# Nanobody edits against a bacterial FHA domain-containing protein

Target, a bacterial FHA domain-containing protein: MGAIQVLSGAAAGRTLDLNKDLTTIGKSGGDVAVVTRRPGGYYLTPVEGKPPMLNGRPMDAQAQPLCDHDIVEMAGVRLEFYLKA

Starting nanobody, numbered sequentially along the chain: QVQLQESGGGLVQAGGSLRLSCAASGRTSSLGAMGWFRQAPGKEREFVATIELNSGSAYYTDSVKGRFTISRDNAKNTVYLQMNSLKPDDTAVYYCAASPVIPLDYEKASSYDYWGQGTQVTVSS

Co-folded model of the target and the binder:
Amino acid sequence: MGAIQVLSGAAAGRTLDLNKDLTTIGKSGGDVAVVTRRPGGYYLTPVEGKPPMLNGRPMDAQAQPLCDHDIVEMAGVRLEFYLKA
Amino acid sequence: QVQLQESGGGLVQAGGSLRLSCAASGRTSSLGAMGWFRQAPGKEREFVATIELNSGSAYYTDSVKGRFTISRDNAKNTVYLQMNSLKPDDTAVYYCAASPVIPLDYEKASSYDYWGQGTQVTVSS
């Protein structure tokens, strides 16, 4: 089971369980991405606005696999993806 | 596309309770989160609480933790704010807000697309 923890901003410490096949996150009308749960793991896909940074590198428009402890930056906040036991 | 209607505001003595309701109508199936903001005269609109509609996870500003509870009834497309142990500082117009995504910065009013007209809550000392 994957999850995201917010690392910065007023929401720092918040966790979001990725318990659906598709979870849309971000700021409506601004920067939006979707996390998809697939048999081989979790994937991050930019949807609108500025693409996220994944581990310090800008994403292009294509889905990227998320690995345990990956750092995502988008919509003005830093996030950590992690796998739960 | 989505309309929000608040109800349940009023006048109450300090230490009392009120329950606010916010009914969503229109294209509600795509909503990711709903919440409450409040604005006292001469002050900025401030975050109170939000709930993720898929998971039921709730988040609160520090000043209301332990006193306010946000909850949802997805069958009725309605969110509630149970406000207990009310203080004069809780006096404000309370606004329902909704977003089609799960906001990463849920305390910012700009993270929410849809807003109600507001309901007045007045807490007398």

All structures and binding outcomes here come from computation, not from measurement.

1. The first mutant is P103T, in the binder's CDR3, and computed binding goes down. In the starting design, the backbone of P103 hydrogen-bonds to target R14. The mutant has no reliable pose, so its contacts are unknown. Threonine could make the same backbone bond, which suggests that the proline ring matters for holding the loop in shape.

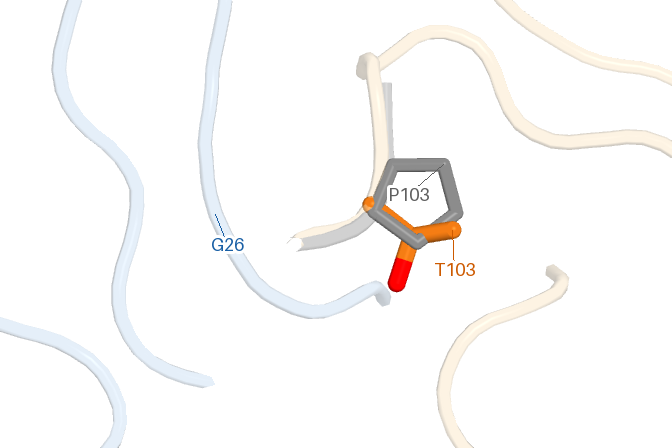
P103T beside target G26, with the old side chain in gray, the new one in orange and the target in blue. In every panel, a dashed line is a polar contact in that particular model; the discussion ignores those that don't recur across predictions.

2. With V101L, also in CDR3, computed binding goes down. The valine nestles against target T24, K27 and S28, whereas the leucine mutant cannot be placed with confidence. Leucine is longer and branches farther from the backbone, so it may fit this space less well.

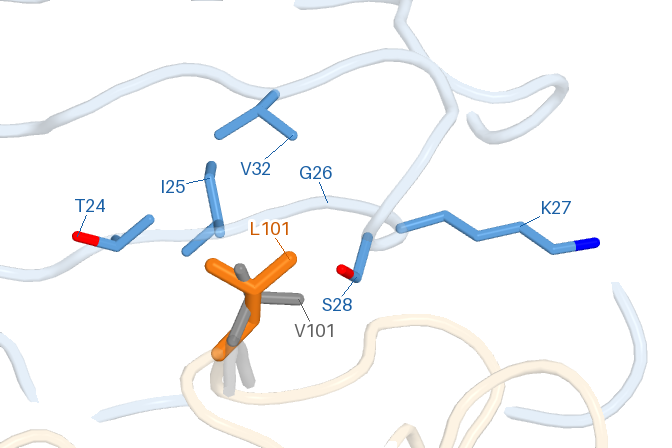
V101L among target T24, I25, G26, K27, S28 and V32.

3. E52G/S111P pairs a CDR2 edit with a CDR3 edit, and computed binding drops. Binder E52 forms a salt bridge with target R14, while binder S111 only grazes target K27. Glycine removes the charge and proline restricts the backbone, but the mutant's pose is uncertain and neither edit can be blamed alone.

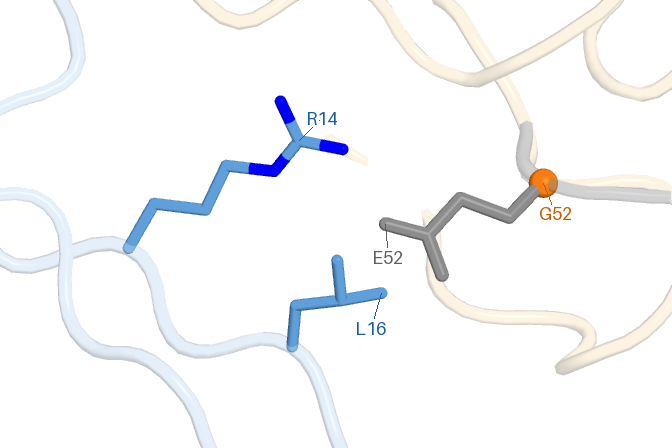
E52G near target R14 and L16, with the mutant laid onto the earlier design's pose.

4. The CDR3 edit I102L lowers computed binding. I102 rests its side chain on target L16 and makes backbone hydrogen bonds with target T24 and G26. No dependable pose emerges for the mutant. Since the two residues are alike in size and hydrophobicity, the position of the branch probably matters.

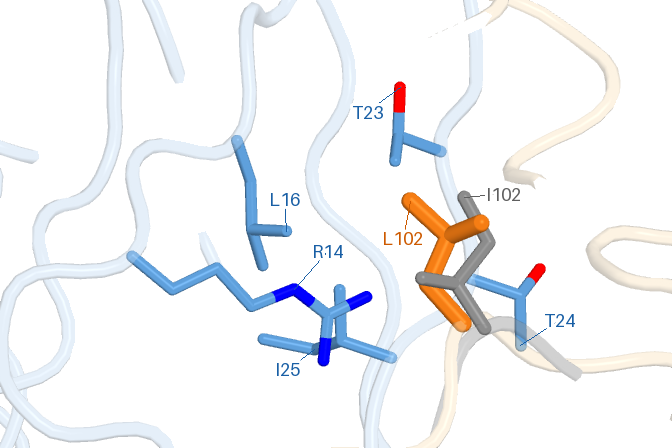
I102L with target R14, L16, T23, T24 and I25.

5. Y106G, in CDR3, leaves computed binding about the same. The tyrosine lies against target A11 and R14, while glycine hardly reaches R14, and binder Y59 loses its hydrogen bond to the backbone of target T15. The aromatic ring apparently brings little net benefit. The edit is not kept.

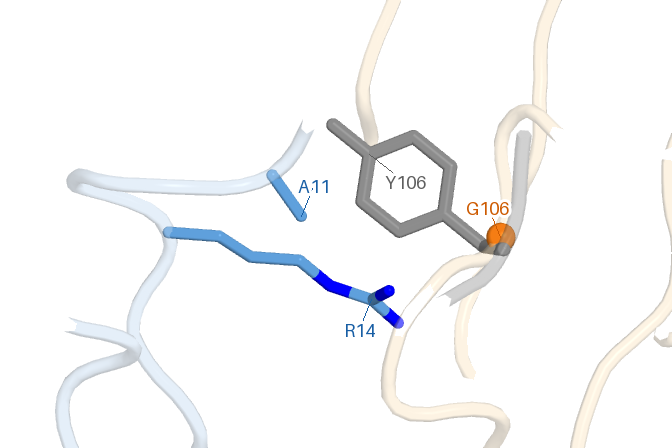
Y106G next to target A11 and R14.

6. For the CDR3 mutant P103H, computed binding goes down. Its pose is too uncertain to show whether the backbone hydrogen bond to target R14 survives. Both threonine and histidine fall short of proline, consistent with a need for a constrained backbone here. The starting nanobody remains the best design so far.

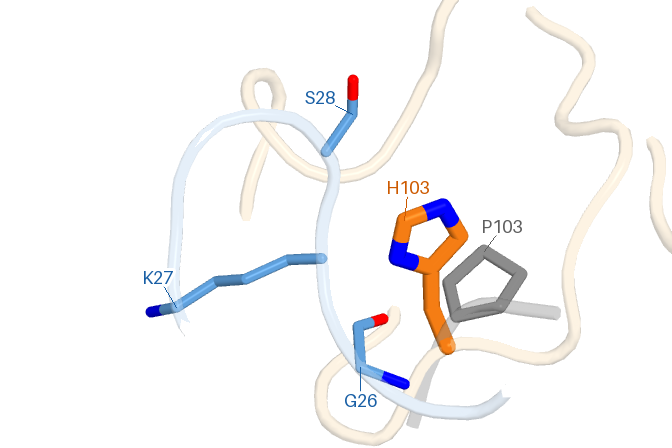
P103H near target G26, K27 and S28.

7. D105N/S110D changes two CDR3 residues, and computed binding goes up. Where S110 only brushes target K27, D110 sits against it and forms a salt bridge. Binder D105 has no lasting contact, and N105 lightly touches target A75 and V77. The new charge pair is a plausible source of the gain, though neither edit is tested alone. This mutant becomes the best design so far.

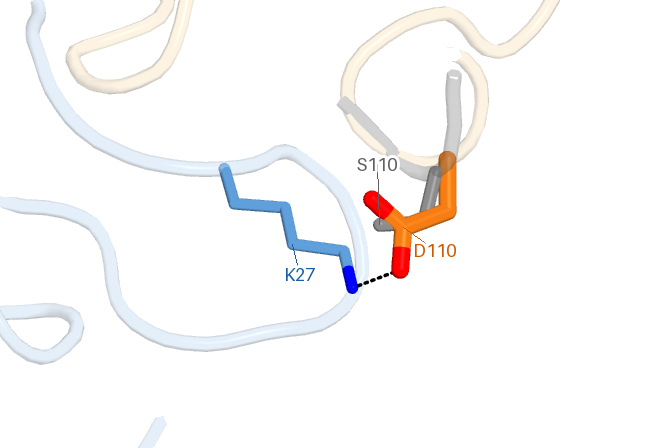
S110D beside target K27.

8. I102A, in CDR3, sends computed binding sharply down. Alanine lacks most of the hydrocarbon that isoleucine lays against target L16, and the mutant has no trustworthy pose. That packing may also steady the backbone hydrogen bonds to target T24 and G26.

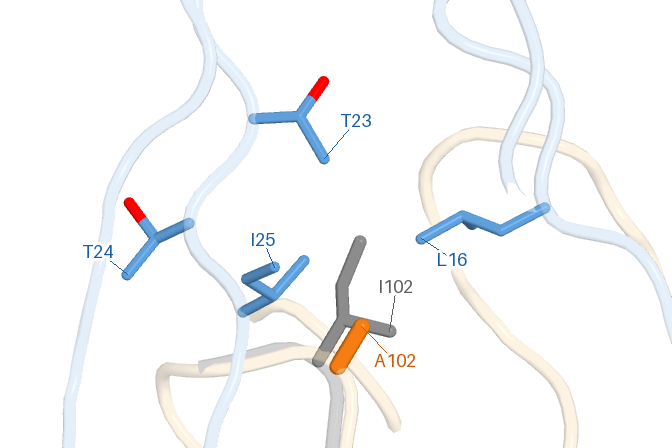
I102A with target L16, T23, T24 and I25.

9. With L104Y in CDR3, computed binding falls a long way. The leucine fills a largely hydrophobic patch of target I25, G26, M74, V77 and L79, and its backbone hydrogen-bonds to that of G26. The mutant cannot be positioned reliably. A larger ring with a polar tip is probably hard to accommodate there.

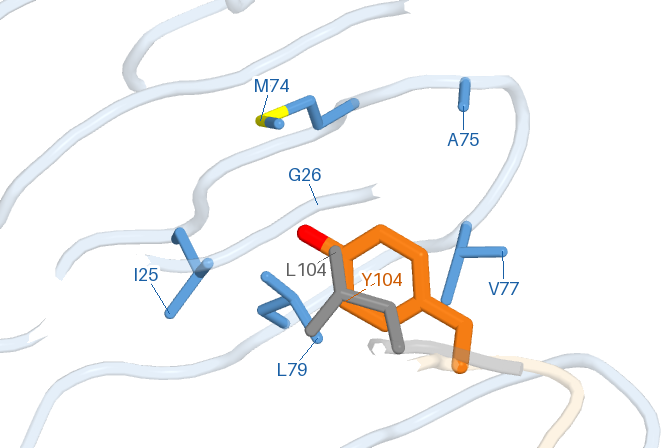
L104Y among target I25, G26, M74, A75, V77 and L79.

10. The next mutant is Y106P, in CDR3, and computed binding goes up by a large margin. In the best design so far, Y106 packs only against target R14. Proline meets both A11 and R14, and binder Y59 also gains packing against target A11. Since glycine here made little difference in the starting design, the benefit likely comes from proline's compact ring or stiffer backbone, beyond simply removing tyrosine. Y106P is carried forward with D105N/S110D.

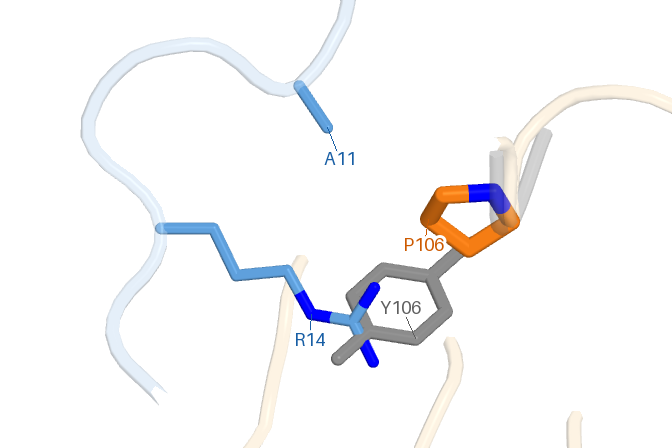
Y106P next to target A11 and R14.

11. E107A, in CDR3, brings computed binding down. The glutamate leans on target A10, while alanine makes no consistent contact. No salt bridge is seen for E107, so its reach may be what counts, although a role for its charge is not excluded.

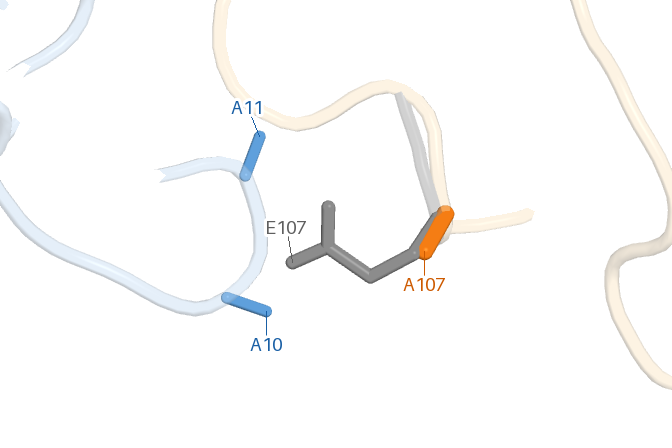
E107A near target A10 and A11.

12. With the CDR2 edit Y59G, computed binding goes down steeply. By this stage Y59 hydrogen-bonds to the backbone of target A10 and lies against target A11 and R14. Glycine retains only a faint touch on R14, and binder P103 loses its backbone hydrogen bond to that arginine. The tyrosine may therefore help hold R14 in place for CDR3.

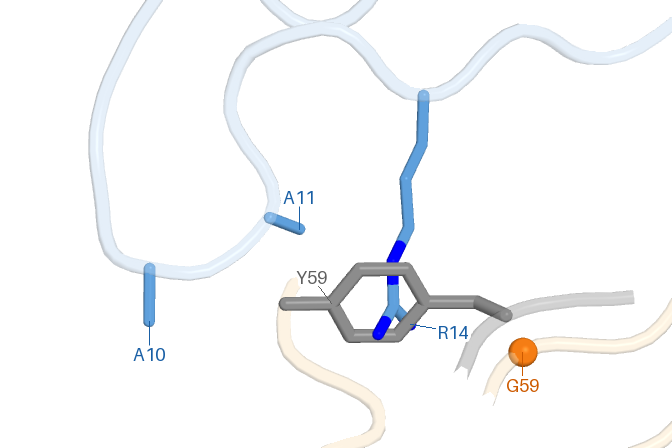
Y59G with target A10, A11 and R14.

13. Y59H, at the same CDR2 position, also takes computed binding far down. Histidine keeps the packing against target A11 and R14 but lacks the hydrogen bond to the A10 backbone. A ring alone seems insufficient, which points to the length and hydroxyl of tyrosine.

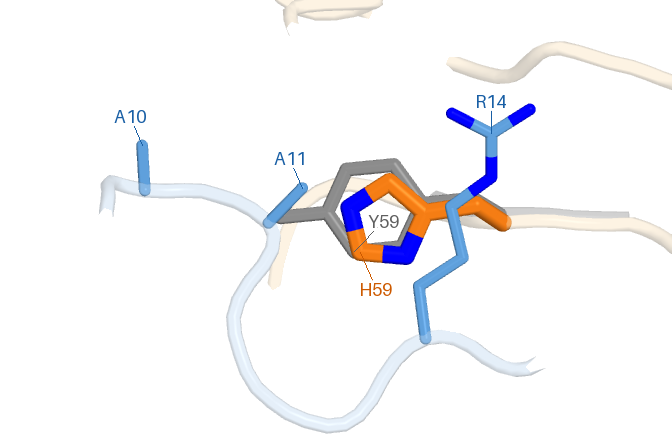
Y59H with target A10, A11 and R14.

14. The CDR3 mutant I102M shows a large fall in computed binding. The backbone hydrogen bonds with target T24 and G26 persist, but the side chain trades isoleucine's contacts with target L16 and I25 for target T23. The flexible, unbranched methionine appears to leave that hydrophobic surface poorly covered.

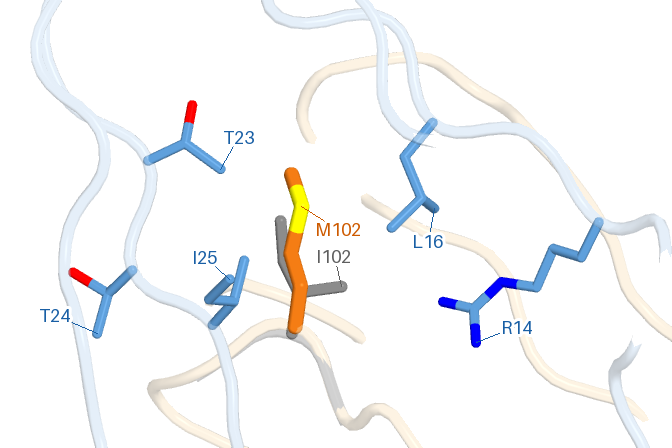
I102M among target R14, L16, T23, T24 and I25.

15. I102L is tried again, now on top of D105N/Y106P/S110D, and computed binding goes down. This time the contacts can be read: leucine keeps the backbone bonds with target T24 and G26 and the packing against I25, but loses L16. Methionine loses both L16 and I25 and fares worse, which suggests that isoleucine's value lies in reaching both.

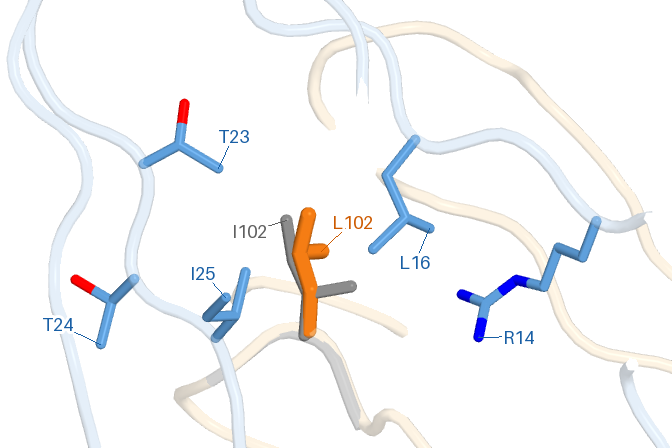
I102L among target R14, L16, T23, T24 and I25.

16. With S57G in CDR2, computed binding goes up. The serine only skims target T15, L16 and D17, and glycine has no stable contact, so the contacts do not explain the gain. Glycine might ease crowding or permit a more favorable backbone turn. The edit joins the best design so far.

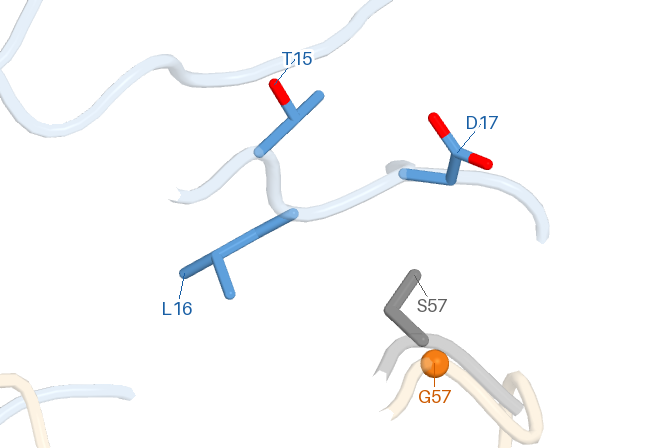
S57G near target T15, L16 and D17.

17. E52P/N54Y alters two CDR2 residues, and computed binding holds roughly level. P52 gives up the salt bridge with target R14 and has only glancing contact with R14 and L16. Y54 rests on target K20, as N54 does. Elsewhere, binder G57 gains a backbone hydrogen bond to target R14, while binder P106 loses its packing against it. Gains and losses may cancel, but the two edits cannot be separated. Neither is kept.

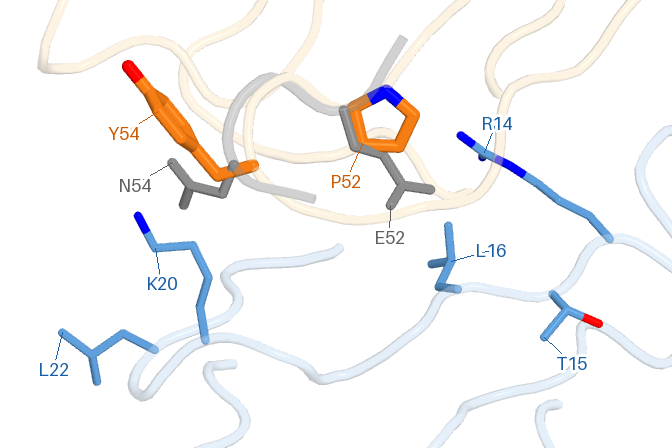
E52P/N54Y with target R14, T15, L16, K20 and L22.

The best design overall carries S57G/D105N/Y106P/S110D. Its computed binding is far above that of the starting nanobody, and its interface is predicted with confidence.

Final sequence: QVQLQESGGGLVQAGGSLRLSCAASGRTSSLGAMGWFRQAPGKEREFVATIELNSGGAYYTDSVKGRFTISRDNAKNTVYLQMNSLKPDDTAVYYCAASPVIPLNPEKADSYDYWGQGTQVTVSS

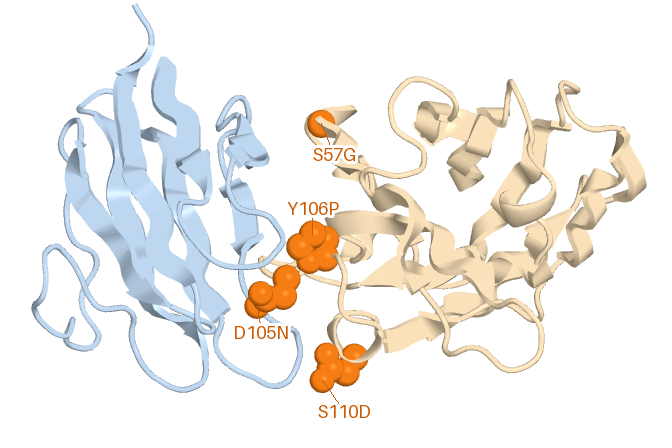
The whole final complex, with the target in pale blue, the binder in pale orange and the side chains changed by S57G/D105N/Y106P/S110D as orange spheres.

For this target, the predictions favor a CDR3 whose backbone pairs with target T24 and G26 through binder positions 102 and 104, supported by closely fitting aliphatic side chains. They prefer valine at 101 against target T24, K27, S28 and V32, isoleucine at 102 against target L16, and leucine at 104 in the patch around target M74, V77 and L79. Proline is favored at binder 103 and 106, both in contact with target R14. In CDR2, position 59 calls for tyrosine, which covers target A11 and R14 and bonds to the A10 backbone.

Around this core, the predictions favor glycine at binder 57 and glutamate at 107. Binder N105 and D110 are favored as a pair, the first hydrogen-bonding to the backbone of target A75 in the final design and the second forming a salt bridge with target K27. Binder E52 keeps its salt bridge with target R14, though E52P/N54Y suggests that it is replaceable.

The edits to avoid most are those with the largest predicted losses: alanine or methionine at binder 102, tyrosine at 104, and glycine or histidine at 59. Even leucine at 101 or 102 lowers computed binding, so side-chain shape appears to matter here as well as hydrophobicity.